# Side-chain replacements in a minibinder against a mycobacterial DUF3060 protein

The target is a DUF3060 domain-containing protein from Mycobacterium sp.

Target sequence: MKRTLPYRALAACAIAIPFTVAAGAPTGQAKNGDTHITGEGVEQTIDCNGATLLVDGTRTTVNALGTCWAVTVMGSGHTVVADNVVHDITVYGSNESVFYKGGQPIVWDRGRELGMTNRISQVAG

Starting binder sequence: QKRPFYLGSFPLGDLRINIVYIIKENGEAYILDVFIYDKNGNRVGFFPIEDEEDIENLSDEEKKIYKKALKYIEENPDDFEVIR

Modelled complex:
């Protein structure tokens, strides 16, 4: 398993919007940095542009275009459809669905460890 | 037998460390995942932990962050969110 902490050497200009995960702040993420989505019952389409997608809240639907470095899903009832995921998909909570068309991410279904049901699978692109 | 996931968050210099953990039956915190964000909110680090061997195999830098995370949980027992 790859557990080494990767530090990116550049302050990538894809990092345009400061985010704090613990605050649960609403996001109107631009496509040049990590996207943090928090909300209830909304559908969004975003371009990961090589960055990480974090989804929280409840019952959102996220269409993640391009390449996501990683996808992290918290809360419950989310559906994420991603074109390509490179490194990892980590899912907490229950009734989460993450479908990815390409990539070979490491998948961590943490909700399953607590008896919750989630679906994380590669699908045809 | 369902235990909640706890989400803790603390600053470390210009970084923000987010930790997902559970509380074991003996009251001890067990860290499952450590997320490291830069000052702009972008993820620059991630290490999952499945067992004690994973902890032993962390880099020296990752071990320092892991120990600070344990100390943070111990010193701030009410400073968390529950992941539902």

Nothing here was measured; all structures and effects on binding are computed predictions.

## The binder's central strands and adjoining loop

If the binder takes isoleucine in place of Val44, its predicted binding is about the same as that of the starting design, which remains the incumbent (the best design so far). Valine only grazes target Tyr7 and Arg8, and isoleucine makes no lasting contact, so the position appears to contribute little.

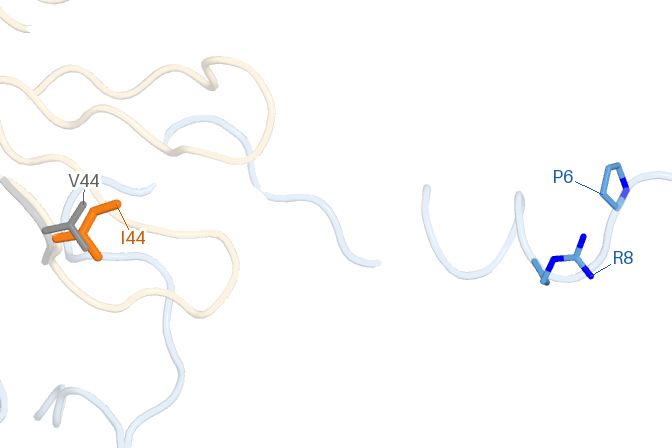
Isoleucine in place of Val44 near target Pro6 and Arg8, with the old side chain gray, the new one orange and target residues blue. These views use one predicted model apiece and draw its polar contacts as dashes; the discussion ignores those that don't recur across predictions.

With glutamate in place of Arg43 and asparagine in place of Phe46, predicted affinity falls far below the incumbent's. Arg43 had hydrogen-bonded to target Asp34 through the backbone and formed a salt bridge with target Asp88, while Phe46 lay against Asp88 and Trp108. The variant cannot be placed reliably on the target, and either replacement could be responsible.

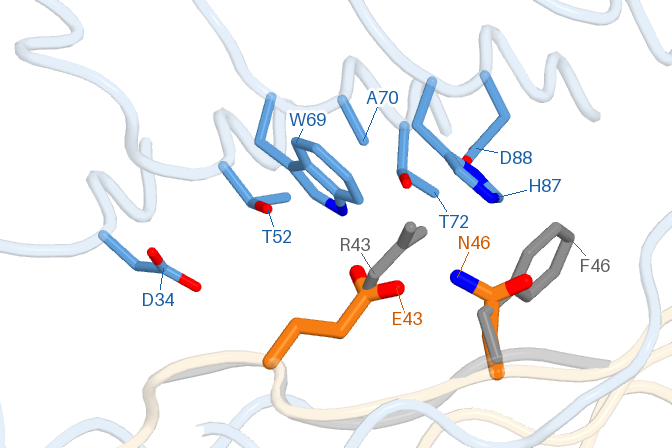
Glutamate in place of Arg43 and asparagine in place of Phe46, laid onto the earlier pose near target Asp34 and Asp88.

A design with only glutamate in place of Arg43 is predicted to be a much weaker binder than the incumbent. It too lacks a dependable pose, so this replacement suffices for a large loss. A carboxylate cannot keep the salt bridge and would probably be repelled by target Asp34 and Asp88.

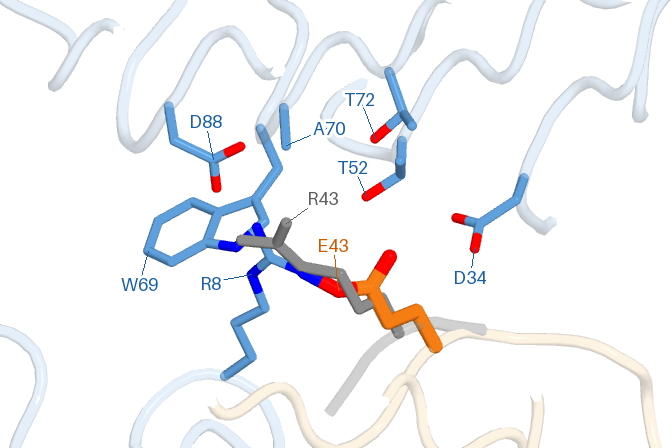
Glutamate in place of Arg43, with target Asp34, Thr52 and Asp88.

Carrying glutamate in place of Leu32 and isoleucine in place of Val44, the binder is expected to underperform the incumbent by a wide margin. No trustworthy pose emerges. Ile44 alone was neutral, which points to Glu32. Leu32 bonds to target Arg110 through its backbone, as glutamate also could, so the contacts do not explain the loss.

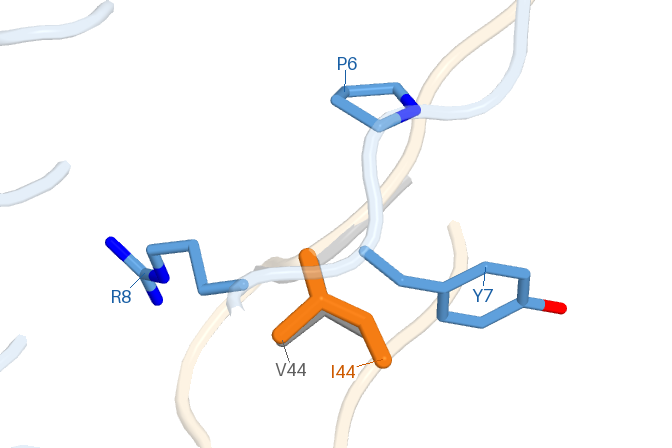
Isoleucine in place of Val44, laid onto the earlier pose near target Pro6, Tyr7 and Arg8.

## The target face around Met74, Tyr92 and Arg110

The next design has arginine in place of Leu7 and tyrosine in place of Phe35. Predicted binding is enhanced, and it becomes the incumbent. Leu7 had no stable contact, whereas arginine forms a salt bridge with target Asp56 and rests on Met74. Tyr35 keeps the ring contacts with target Thr72 and Tyr92 and adds a hydrogen bond to Tyr92. The pose shifts, bringing binder Arg3 against target Leu114. Both replacements add plausible polar pairings, but their shares cannot be separated.

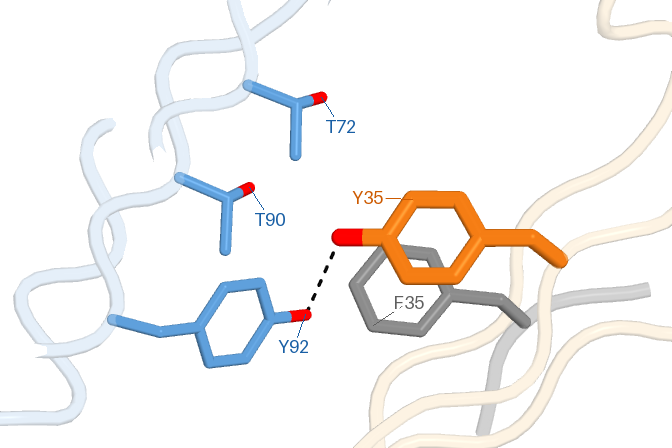
Tyrosine in place of Phe35, with target Thr72, Thr90 and Tyr92.

For histidine in place of Arg7 with valine in place of Lys39, the prediction is reduced binding. Histidine, shorter and mostly uncharged, loses the salt bridge to target Asp56 and only brushes Met74. Binder Phe5 also leaves target Met116. Lys39 had merely skimmed target Phe19 and valine makes no regular contact, so position 7 is the likelier cause, though it is not isolated.

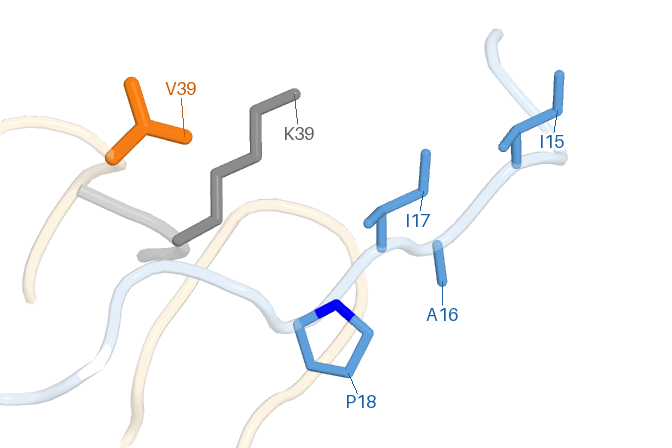
Valine in place of Lys39, near target Ile15, Ala16, Ile17 and Pro18.

If the binder takes glutamate in place of Asp33, its engagement with the target will likely be severely impaired. Asp33 lies against target Tyr92, hydrogen-bonds to it and forms a salt bridge with Arg110. Glutamate keeps the charge yet yields no reliable pose, suggesting that one extra methylene puts the carboxylate out of register with these partners.

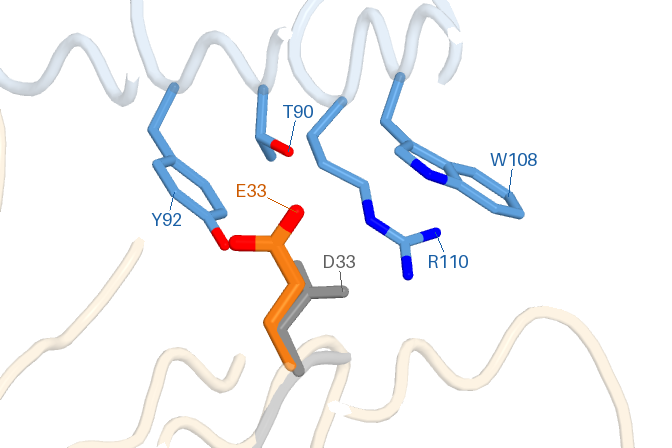
Glutamate in place of Asp33, laid onto the earlier pose near target Tyr92 and Arg110.

With asparagine in place of Arg43, computed affinity is greatly diminished relative to the incumbent. The binder's placement becomes uncertain. Asparagine is neutral, so removing arginine appears costly even without adding a repelling charge; the short amide cannot reproduce the salt bridge to target Asp88.

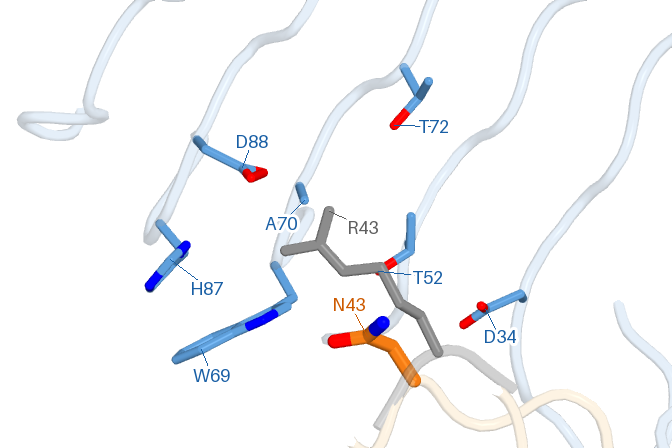
Asparagine in place of Arg43, laid onto the earlier pose near target Asp34, Thr52 and Asp88.

A design with tyrosine in place of Phe5 and phenylalanine in place of Tyr35 is predicted to be much the weaker binder. Tyr5 gains hydrogen bonds to target Glu113 and the Arg110 backbone but loses contact with Gly111 and Met116. Phe35 touches target Thr90 but gives up the hydrogen bond to Tyr92. In the shifted pose, binder Leu32 and Asp33 also lose packing against target Arg110 and Tyr92, respectively. The new bonds apparently do not offset these losses, and neither replacement can be singled out.

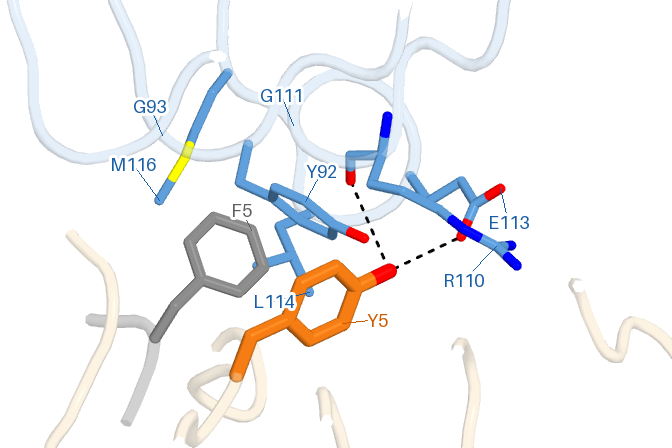
Tyrosine in place of Phe5, with target Tyr92, Arg110, Glu113, Leu114 and Met116.

Carrying phenylalanine in place of Leu15 and valine in place of Phe46, the binder falls far short of the incumbent in predicted binding. Position 15 has no persistent target contact either way. Phe46 rested on target Asp88, which the shorter valine does not reach. The pose moves, and binder Arg43 trades its Asp88 salt bridge for a hydrogen bond to target Thr72, while binder Arg7 leaves target Met74. Lost reach at position 46 is plausible, but Phe15 could also disturb the fold.

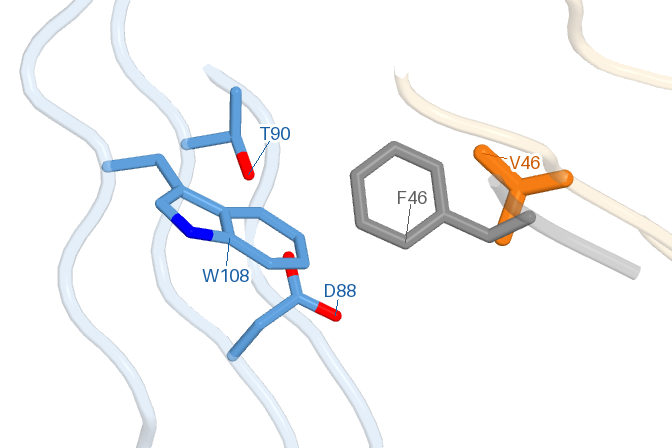
Valine in place of Phe46, with target Asp88, Thr90 and Trp108.

The next design has lysine in place of Asp33, and modelled binding is sharply diminished. No convincing pose is found. The replacement removes the carboxylate that pairs with target Tyr92 and Arg110, and probably sets a positive charge against that arginine.

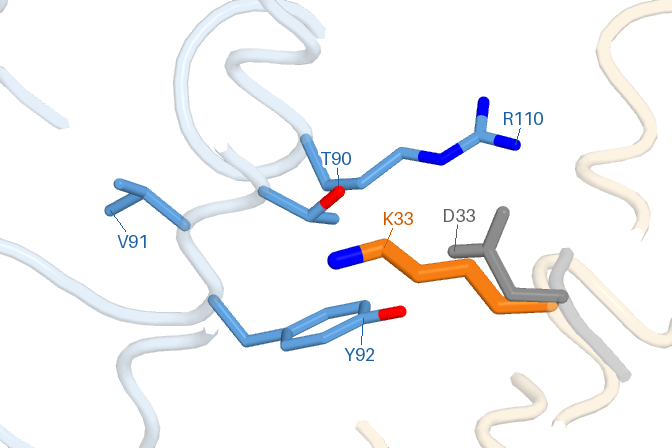
Lysine in place of Asp33, laid onto the earlier pose near target Tyr92 and Arg110.

For methionine in place of Phe5 with isoleucine in place of Val20, the prediction is essentially unchanged binding, and the incumbent stays. Met5 keeps target Tyr92, Arg110 and Leu114 but not Gly111 or Met116. Ile20 retains target Tyr92 and adds Met74, which binder Ile83 leaves. Both positions remain nonpolar, and gains and losses in packing may roughly cancel.

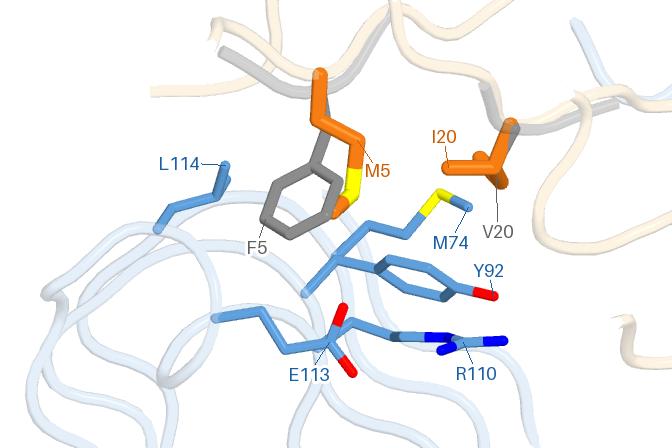
Methionine in place of Phe5 and isoleucine in place of Val20, with the old binder laid onto the new pose near target Met74, Tyr92 and Leu114.

If the binder takes arginine in place of Asp33 and proline in place of Lys39, its binding will likely be badly impaired. The pose is again unresolved. Like lysine, arginine reverses the charge facing target Arg110, which could account for the result. Proline removes only a glancing contact with target Phe19, although it may also strain the binder's loop.

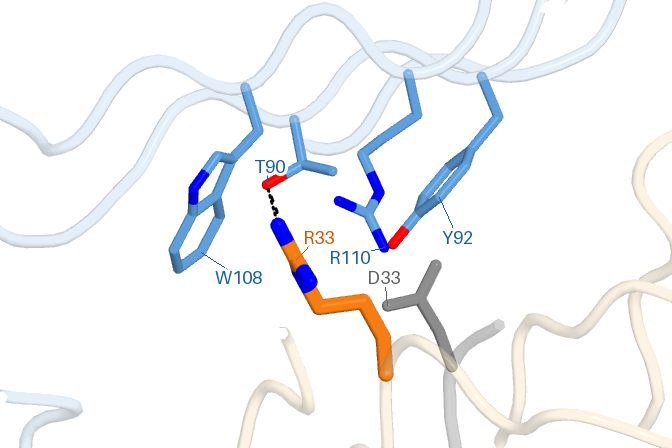
Arginine in place of Asp33, with target Thr90, Tyr92, Trp108 and Arg110.

## The target face around Asp88 and Trp108

With methionine in place of Arg43 and arginine in place of Glu62, predicted affinity drops steeply from the incumbent's. The variant has no well-defined placement. Glu62 sits in a binder helix without regular target contact, so position 43 is the stronger suspect. Methionine offers much of arginine's length but no charge to pair with target Asp88.

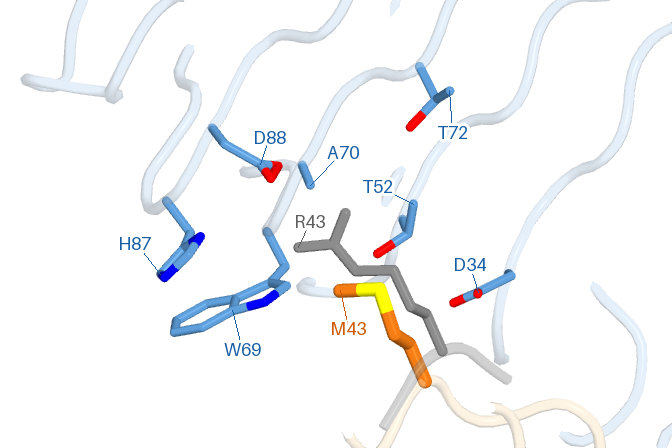
Methionine in place of Arg43, laid onto the earlier pose near target Asp34, Thr52 and Asp88.

A design with methionine in place of Phe46 is predicted to be the stronger binder and becomes the incumbent. In the preceding incumbent, phenylalanine lay against the charged target Asp88; methionine instead settles on Trp108. A flexible, sulfur-containing chain probably suits the indole ring well. As the pose adjusts, binder Lys2 meets target Met116 and binder Arg3 leaves target Leu114.

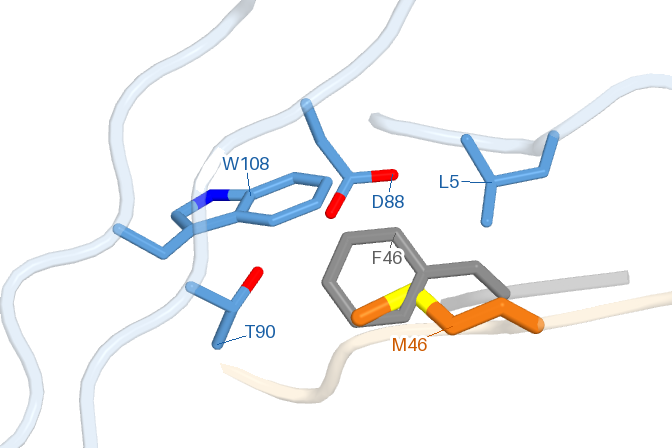
Methionine in place of Phe46, with target Asp88, Thr90 and Trp108.

Carrying lysine in place of Arg43, the binder is expected to perform far worse than the incumbent. Arginine here contacts target Thr52 as well as Asp34 and Asp88, whereas the lysine variant has no credible pose. Positive charge is therefore apparently insufficient, and the reach and flat hydrogen-bonding group of arginine may be what matters.

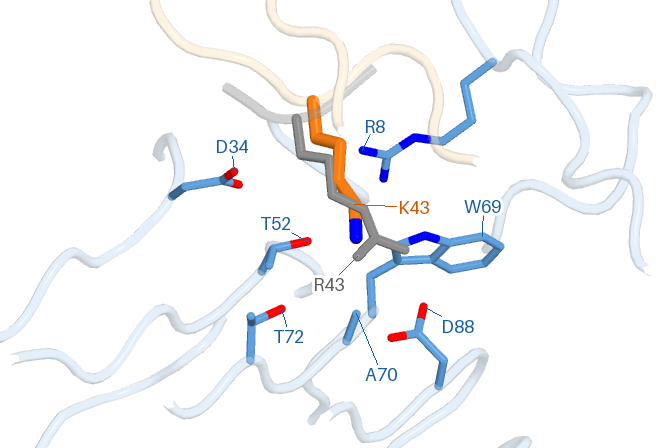
Lysine in place of Arg43, laid onto the earlier pose near target Asp34, Thr52 and Asp88.

The next design has leucine in place of Glu50 and lysine in place of Asp51. Predicted binding improves, making this the incumbent. Glu50 hydrogen-bonded to target Trp108, whereas leucine lies against it, joining binder Met46 and Pro48. Position 51 has no lasting contact before or after. Nonpolar cover of the tryptophan is a reasonable explanation, but the pair also makes the binder less negative, and neither replacement is tested alone.

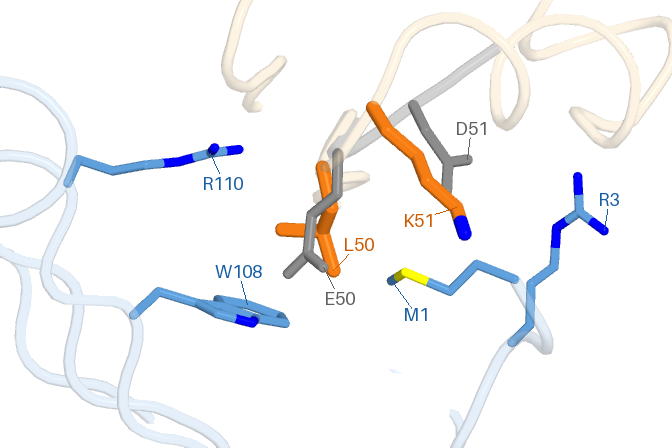
Leucine in place of Glu50 and lysine in place of Asp51, with target Trp108 and Arg110.

## The binder's helices and fourth strand

For lysine in place of Asn57 with glutamate in place of Lys67, the prediction is little change in binding, and the incumbent is retained. Both positions lie in the binder's helices, and neither engages the target consistently with its old or new side chain.

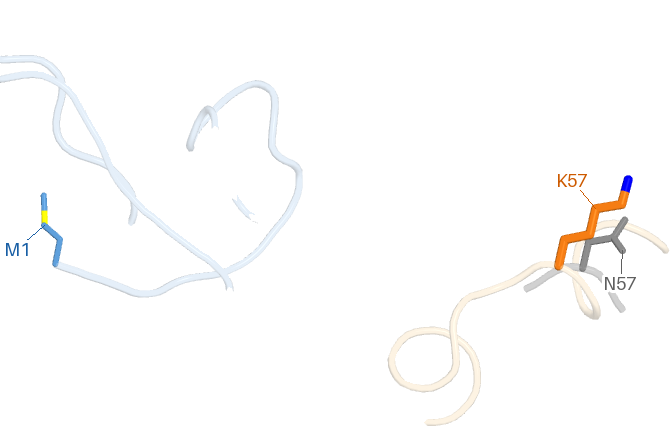
Lysine in place of Asn57, near target Met1.

If the binder takes isoleucine in place of Val44 and lysine in place of Asn57, its engagement with the target will likely be preserved at about the same level. Neither position holds a target contact before or after, despite a shift in pose. The incumbent stands.

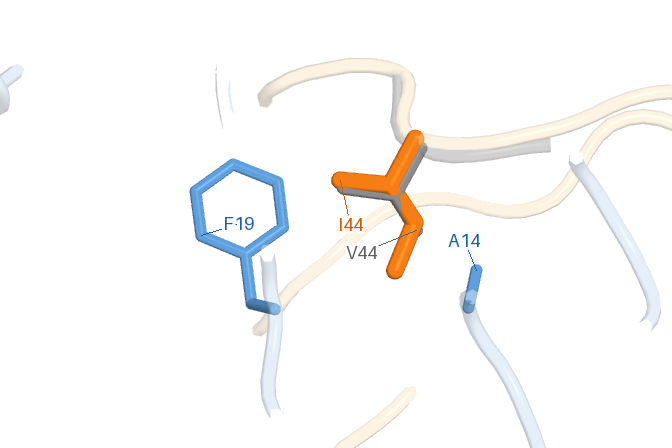
Isoleucine in place of Val44, with the old binder laid onto the new pose near target Ala14 and Phe19.

## The resulting interface

The best design carries Arg7, Tyr35, Met46, Leu50 and Lys51. It is predicted to bind far better than the starting design, with a confidently modelled interface.

Final binder sequence: QKRPFYRGSFPLGDLRINIVYIIKENGEAYILDVYIYDKNGNRVGMFPILKEEDIENLSDEEKKIYKKALKYIEENPDDFEVIR

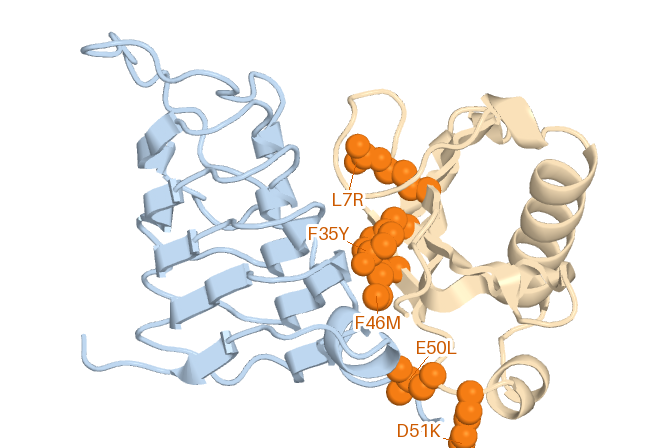
The final complex, with the target pale blue, the binder pale orange and side chains that differ from the start as orange spheres.

The predictions favor keeping binder Asp33 and Arg43 exactly as they are. Asp33 pairs with target Tyr92 and Arg110, and neither a longer acid nor a base substitutes for it. Arg43 contacts target Asp34 and Thr52. Its Asp88 salt bridge is absent from the final model, so that bond may not be the whole reason why every replacement there, even lysine, fares poorly.

Around target Tyr92, the predictions favor nonpolar side chains at binder positions 5 and 20, with Phe5 also reaching target Leu114 and Met116. Tyrosine at 35 and arginine at 7, introduced together, supply polar partners for target Tyr92 and Asp56. Target Trp108 appears to prefer nonpolar cover from binder Met46, Pro48 and Leu50, while binder Leu32 and Ile49 hold target Arg110 through backbone hydrogen bonds.

Besides changes at 33 and 43, the predictions argue against glutamate at binder position 32 and, less firmly because they come only in pairs, histidine at 7, tyrosine at 5 and valine at 46. The replacements tried at positions 44, 57 and 67 offer no predicted gain.